User: The target is a thioredoxin-like fold protein from a Sphingomonadales bacterium: MPIESPKQKLYIELITGSSCPACVTIKERLKTIIDELNPEQINFQEIDVLEEIDYAVELGVINTPAIVLNGKLAFSAVPSLKKLRNTLQDYLK

The starting binder is a nanobody, numbered sequentially: QVQLVESGGGLVQAGGSLRLSCAVSGRSVSRLTVGWFRQAPGKEREFVAGIVWKLGSSYVADSAKGRFTISRDNAKNSVYLQMDSLKPEDTALYYCAALYGFIDPSGLRPEDMKYWGQGTQVTVSS

A model of the two together, with the target as the first chain:
Amino acid sequence: MPIESPKQKLYIELITGSSCPACVTIKERLKTIIDELNPEQINFQEIDVLEEIDYAVELGVINTPAIVLNGKLAFSAVPSLKKLRNTLQDYLK
Amino acid sequence: QVQLVESGGGLVQAGGSLRLSCAVSGRSVSRLTVGWFRQAPGKEREFVAGIVWKLGSSYVADSAKGRFTISRDNAKNSVYLQMDSLKPEDTALYYCAALYGFIDPSGLRPEDMKYWGQGTQVTVSS
């Protein structure tokens, strides 16, 4: 049986907390950009920091919201739409 | 904090099969991306297969496609490498390795991994 290459090349983890208005903003920006780029190649997961404290620490997360791309902390604050788009595009090359 | 212990290596004739096991202990095991790597004498450690534990997404290197399968068992906290149709060229020390995060398994490199097992020897005789 042939082993297919994975279809997804970019794994995005959005680390969120309770009562996090900035989390709404960043989630909408991510959804917009994912739709613009290549949704077939992108896996998006939300991680609740309160349920996954040890995991968040292992990823280097010190505050929420945070964006982790392919296992690496990429943003610890809400980035501009342009900065976020450019960064995600680089991961898809 | 994450410990990986490989087992299942051994001596096998060409065309035979082996199943390697990687027993994983530590916190948030399902949040790991796990890879199998191998190192033949005189060569650099190379990627064989990887899996994003929670998602089940996996990738097998071109040199092993169609012959090797990677899987995991949540109940046993283990990752397996099923190796079929073994060739003498598969002779190597096989390592499992891991890091936290959801990571494209086709892009795993030895230098990016955080936790390593001790290795299990696979020797394929002609």

Where is the site?

Expert: It spans the target's strand residues Tyr11, Glu13 and Gln45, helix residues Asp54 to Leu59, and loop residues including Lys7, Lys9, Glu52, Asn70 and Gly71. All structures and outcomes here are computed, not measured. Each variant is built on the reference, the best design so far.

User: The binder's CDR2 Leu55 rests on target Tyr11, and its CDR3 Gly101 grazes target Glu13, Tyr55, Leu59 and Gly71. How does Leu55Gln with Gly101Ala compare with the reference?

Expert: It is predicted to fall far short, with no reliable pose. Lost hydrophobic contact or crowding could be responsible.

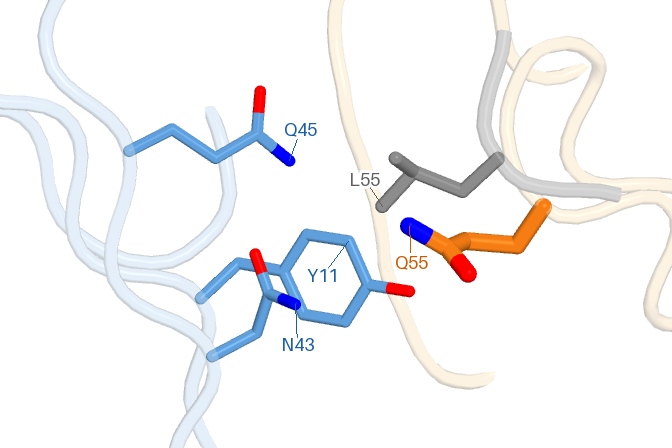
Leu55Gln near target Tyr11, Asn43 and Gln45, with the old side chain gray, the new one orange and target residues blue. In every panel, a dashed line is a polar contact in that particular model; the text follows the consensus of the predictions, so the two can differ.

User: CDR3 Phe102 lies against target Tyr11, Glu13 and Gln45, with a backbone hydrogen bond to Glu13. How is binding affected by Phe102Tyr?

Expert: Hardly at all, in the prediction. Tyrosine keeps those contacts, and its hydroxyl apparently adds little. Phenylalanine stays.

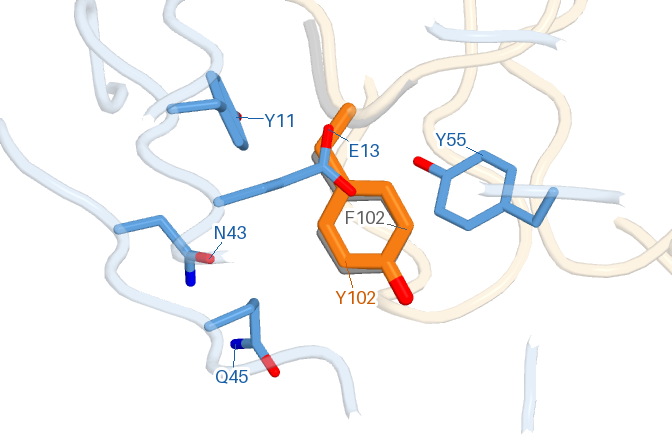
Phe102Tyr with target Tyr11, Glu13 and Gln45.

User: Could Leu55Lys, at the contact with target Tyr11, cost the binder some grip?

Expert: Yes, the predicted grip loosens sharply, and no convincing pose emerges. A charged tip probably replaces leucine's hydrophobic branch poorly.

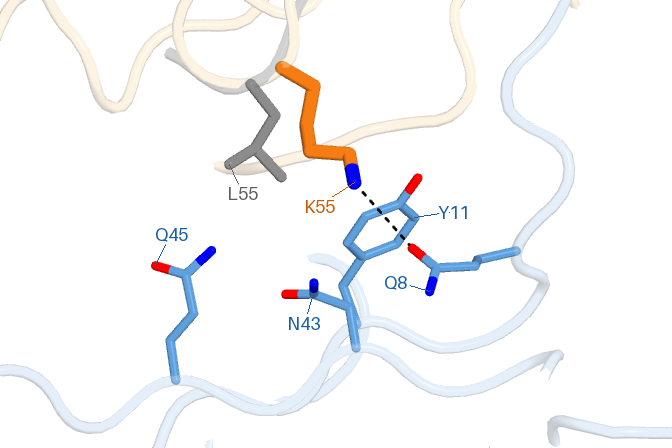
Leu55Lys near target Tyr11, Asn43 and Gln45.

User: How does Leu55Asn, at the same contact, compare?

Expert: Its predicted binding is far below the reference's, and its placement is uncertain. Asparagine is near leucine's size but polar, suggesting that target Tyr11 needs a nonpolar partner here.

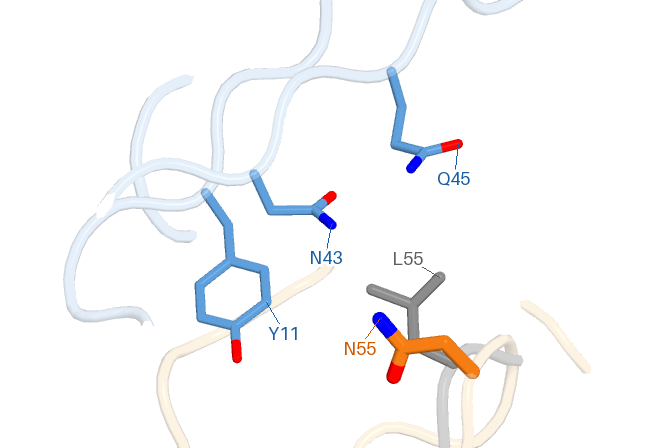
Leu55Asn, overlaid on the reference pose, near target Tyr11, Asn43 and Gln45.

User: What does Gly101Gln do, where the binder skims target Glu13, Tyr55, Leu59 and Gly71?

Expert: It greatly weakens predicted binding, leaving no dependable pose. There may be no room for a side chain, or the loop may need glycine's flexibility.

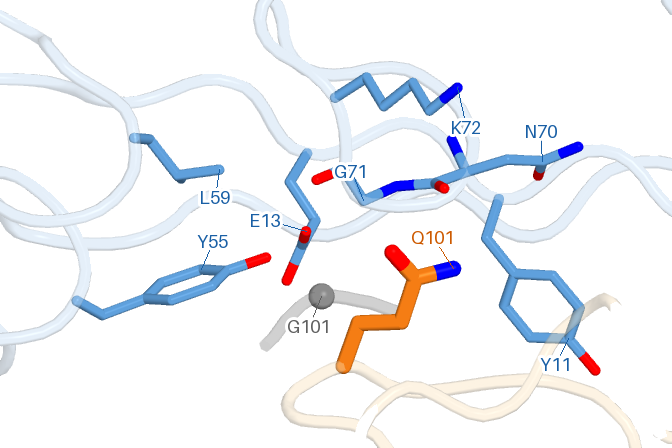
Gly101Gln among target Glu13, Tyr55, Leu59 and Gly71.

User: CDR1 Arg27 forms a salt bridge with target Asp54, and CDR3 Tyr115 brushes target Glu58. Could Arg27Asn with Tyr115Phe loosen the grip?

Expert: Yes, severely in the model, which finds no clear pose. Asparagine cannot form that bridge, but the lost hydroxyl could matter too.

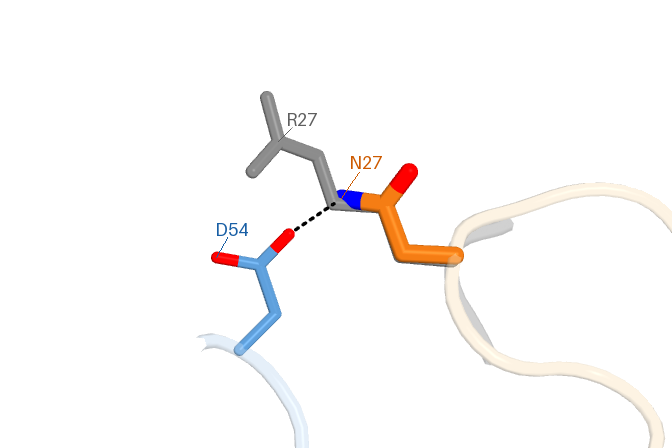
Arg27Asn near target Asp54.

User: CDR2 Ser58 has no steady contact, while CDR3 Asp104 touches target Lys9 and Tyr11. How does Ser58Tyr with Asp104Arg compare?

Expert: It falls short in predicted affinity. Tyr58 reaches target Pro2, Ile3 and Glu4, hydrogen-bonding to Pro2's backbone, and Phe102 gains a backbone bond with target Gly71. However, Val52 leaves target Tyr11 and Ile103 leaves target Asn70. Arg104 keeps its neighbors, but may be repelled by the target's Lys9.

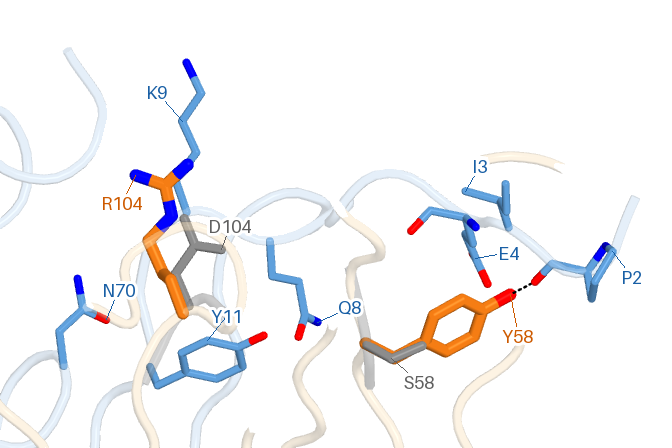
Asp104Arg and Ser58Tyr with target Pro2, Ile3, Glu4, Lys9 and Tyr11.

User: CDR2 Tyr59 meets target Pro6, and CDR3 Tyr100 meets target Tyr55 and Glu58. How is binding affected by Tyr59Phe with Tyr100His?

Expert: Very negatively, by prediction, with no trustworthy pose. Histidine may cover the target's helix less well, though neither mutation is tested alone.

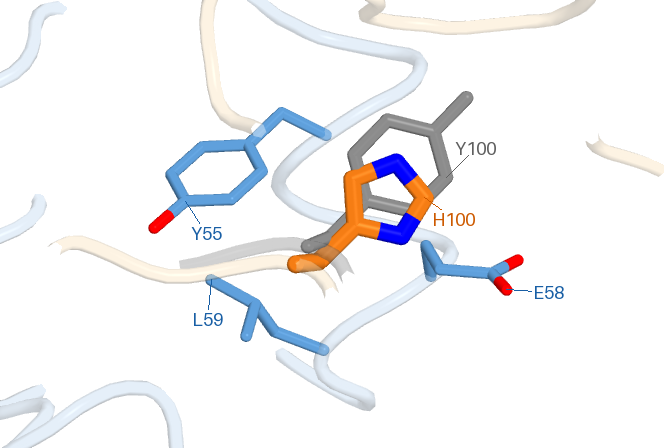
Tyr100His near target Tyr55, Glu58 and Leu59.

User: In CDR2, Val52 touches target Tyr11 and Trp53 has no lasting contact. Could Val52Ile with Trp53Leu cost some grip?

Expert: No, the predicted grip tightens, and this becomes the reference. Ile52 keeps the contact, while Leu53 still makes none. Ser57 now meets target Tyr11, Phe102 bonds to target Gly71 backbone to backbone, and Asp104 forms a salt bridge with target Lys7, though Arg27 stops packing against target Asp54. Isoleucine may fill the space better, or Leu53 may reshape the loop.

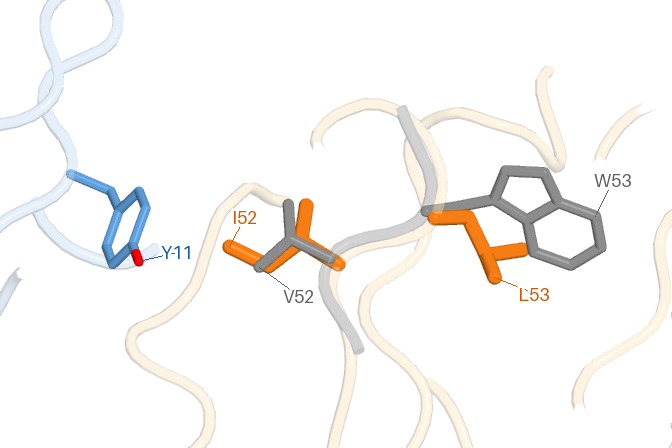
Val52Ile and Trp53Leu with target Tyr11.

User: Ile52 now sits on target Tyr11, and CDR3 Ser106 hydrogen-bonds to target Lys7. How does Ile52Asn with Ser106Val compare?

Expert: It is expected to bind far less well, and has no settled pose. The pair removes a hydrophobic side chain and a hydroxyl, and either could matter.

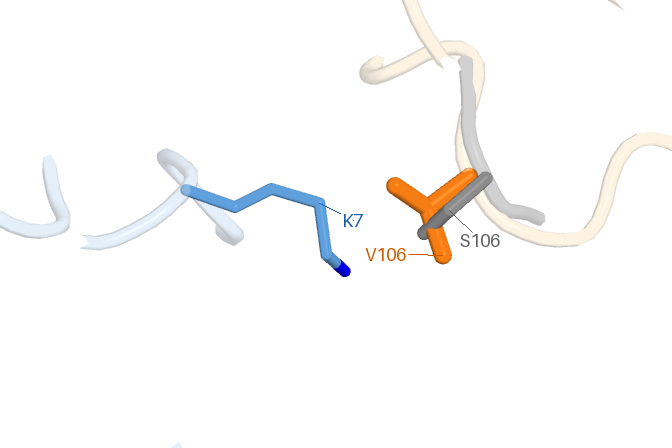
Ser106Val, overlaid on the reference pose, near target Lys7.

User: Leu55 still touches target Tyr11, and Gly101 still grazes target Gly71 and its surroundings. What does Leu55Asn with Gly101Lys do?

Expert: Predicted binding drops steeply. Asn55 only skims target Asn43 and Gln45, while Lys101 presses against target Gly71. Despite new contacts elsewhere, Ser57 loses target Tyr11 and Phe102 loses its bond to target Glu13. The binder seems displaced, consistent with earlier changes at both positions.

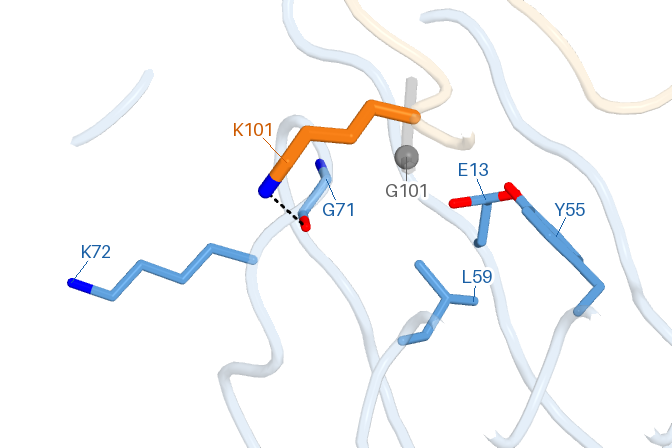
Gly101Lys near target Glu13, Tyr55, Leu59 and Gly71.

User: CDR3 Ile103 lies against target Asn70 and Gly71. Could Ile103Val weaken the hold?

Expert: No, the predicted hold stays about the same. Valine keeps only Asn70, and Asp104 and Ser106 lose their bonds to target Lys7, so those contacts look dispensable. Isoleucine stays.

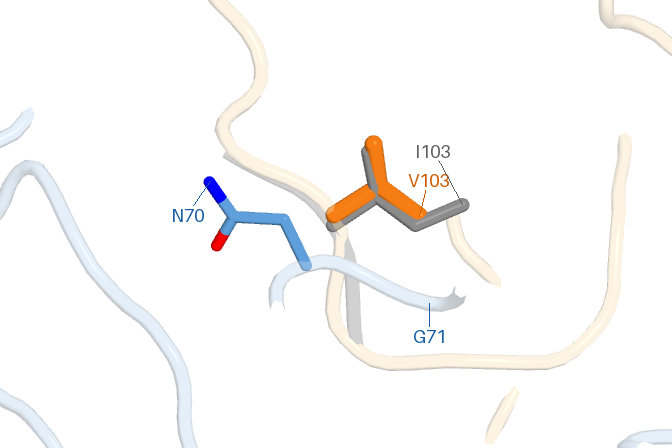
Ile103Val with target Asn70 and Gly71.

User: CDR1 Arg31 touches target Tyr55 and forms a salt bridge with target Glu52. How does Arg31Lys compare when paired with Leu55Ile, at the target Tyr11 contact?

Expert: It falls short of the reference in the prediction. Both residues keep their partners, but Tyr59 loses target Lys7, and Asp104 loses target Lys7 and Lys9. Side-chain shape may matter, though the contacts don't single out either mutation.

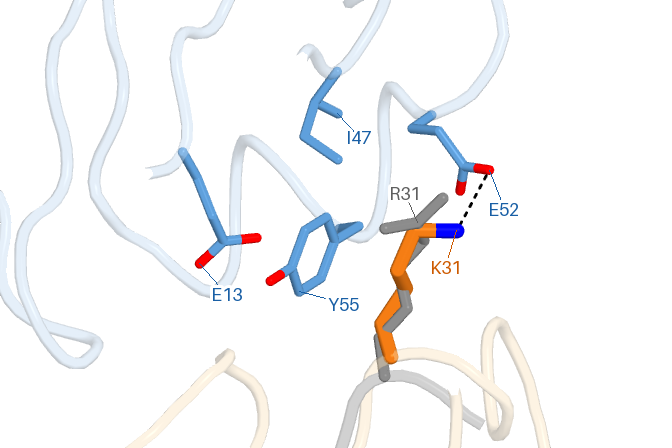
Arg31Lys with target Glu52 and Tyr55.

User: How is binding affected by Ile52Arg, at that residue's contact with target Tyr11?

Expert: It is predicted to suffer greatly, with no credible pose. A long, charged side chain probably cannot fit where valine and isoleucine do.

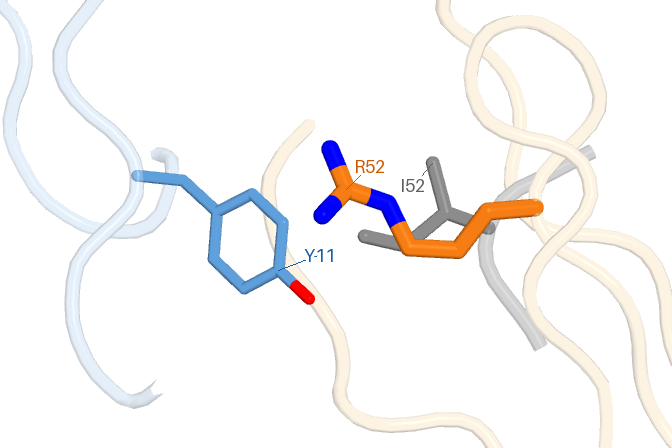
Ile52Arg near target Tyr11.

User: Arg31 pairs with target Glu52, and Asp104 pairs with target Lys7 while touching Lys9 and Tyr11. Could Arg31Pro with Asp104Thr cost some grip?

Expert: Yes, the modelled grip loosens drastically, and the pose is unresolved. Neither salt bridge can form, and proline may also distort CDR1.

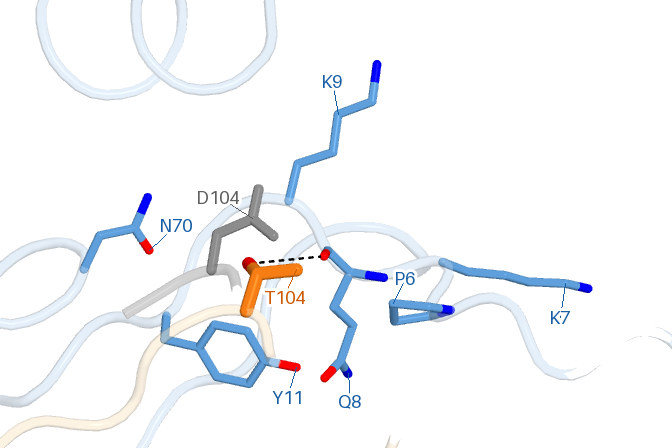
Asp104Thr near target Lys7, Lys9 and Tyr11.

User: How does Arg31Tyr, at the contact with target Glu52 and Tyr55, compare?

Expert: It is predicted to outperform the reference by far, and is carried forward. Tyr31 touches both target residues, trading the salt bridge for a hydrogen bond to Glu52. Its rigid ring probably suits the target's Tyr55 better than a flexible chain does. The gain comes despite Asp104 and Ser106 losing their bonds to target Lys7.

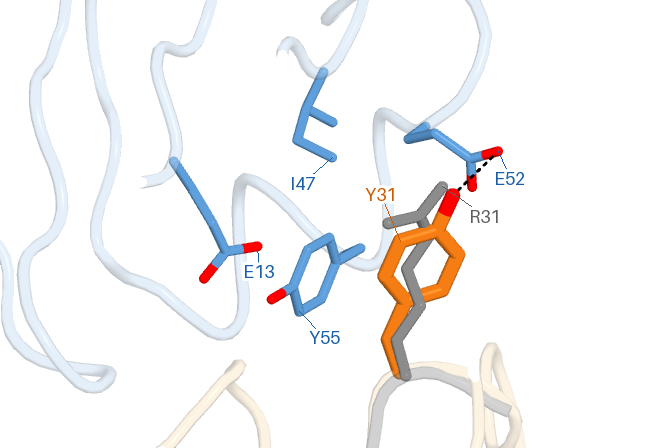
Arg31Tyr with target Glu52 and Tyr55.

User: Which design is best overall?

Expert: The one carrying Arg31Tyr, Val52Ile and Trp53Leu, predicted to bind far better than the start: QVQLVESGGGLVQAGGSLRLSCAVSGRSVSYLTVGWFRQAPGKEREFVAGIILKLGSSYVADSAKGRFTISRDNAKNSVYLQMDSLKPEDTALYYCAALYGFIDPSGLRPEDMKYWGQGTQVTVSS

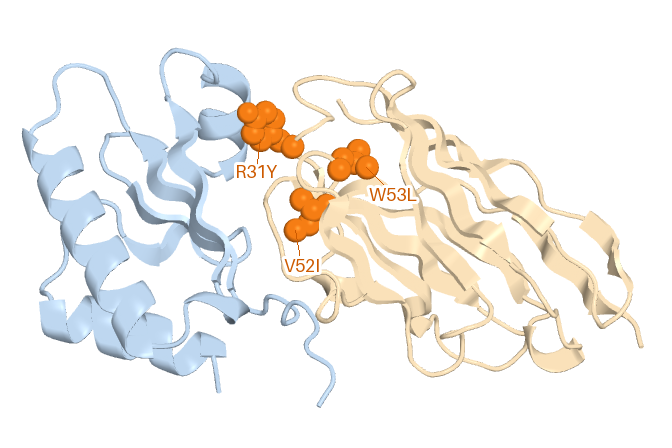
The final complex, with the target pale blue, the binder pale orange and side chains that differ from the start as orange spheres.

User: What does this target want from a binder?

Expert: The predictions favor surrounding target Tyr11 with the binder's hydrophobic Ile52, Leu55, Phe102 and Pro105, joined by a hydrogen bond from Ser57. They also favor binder tyrosines at 31 and 100 against target Tyr55, with Tyr31 bonding to target Glu52.

Binder position 102 takes phenylalanine or tyrosine, with its backbone bonding to the target's Glu13 and, in the best design, Gly71. Position 103 takes isoleucine or valine. Bonds to target Lys7 appear optional.

The predictions argue against polar or charged replacements at binder positions 52 and 55, and against replacing Gly101. Keeping Arg27, Tyr100 and Asp104 looks prudent, though that evidence comes only from paired mutations.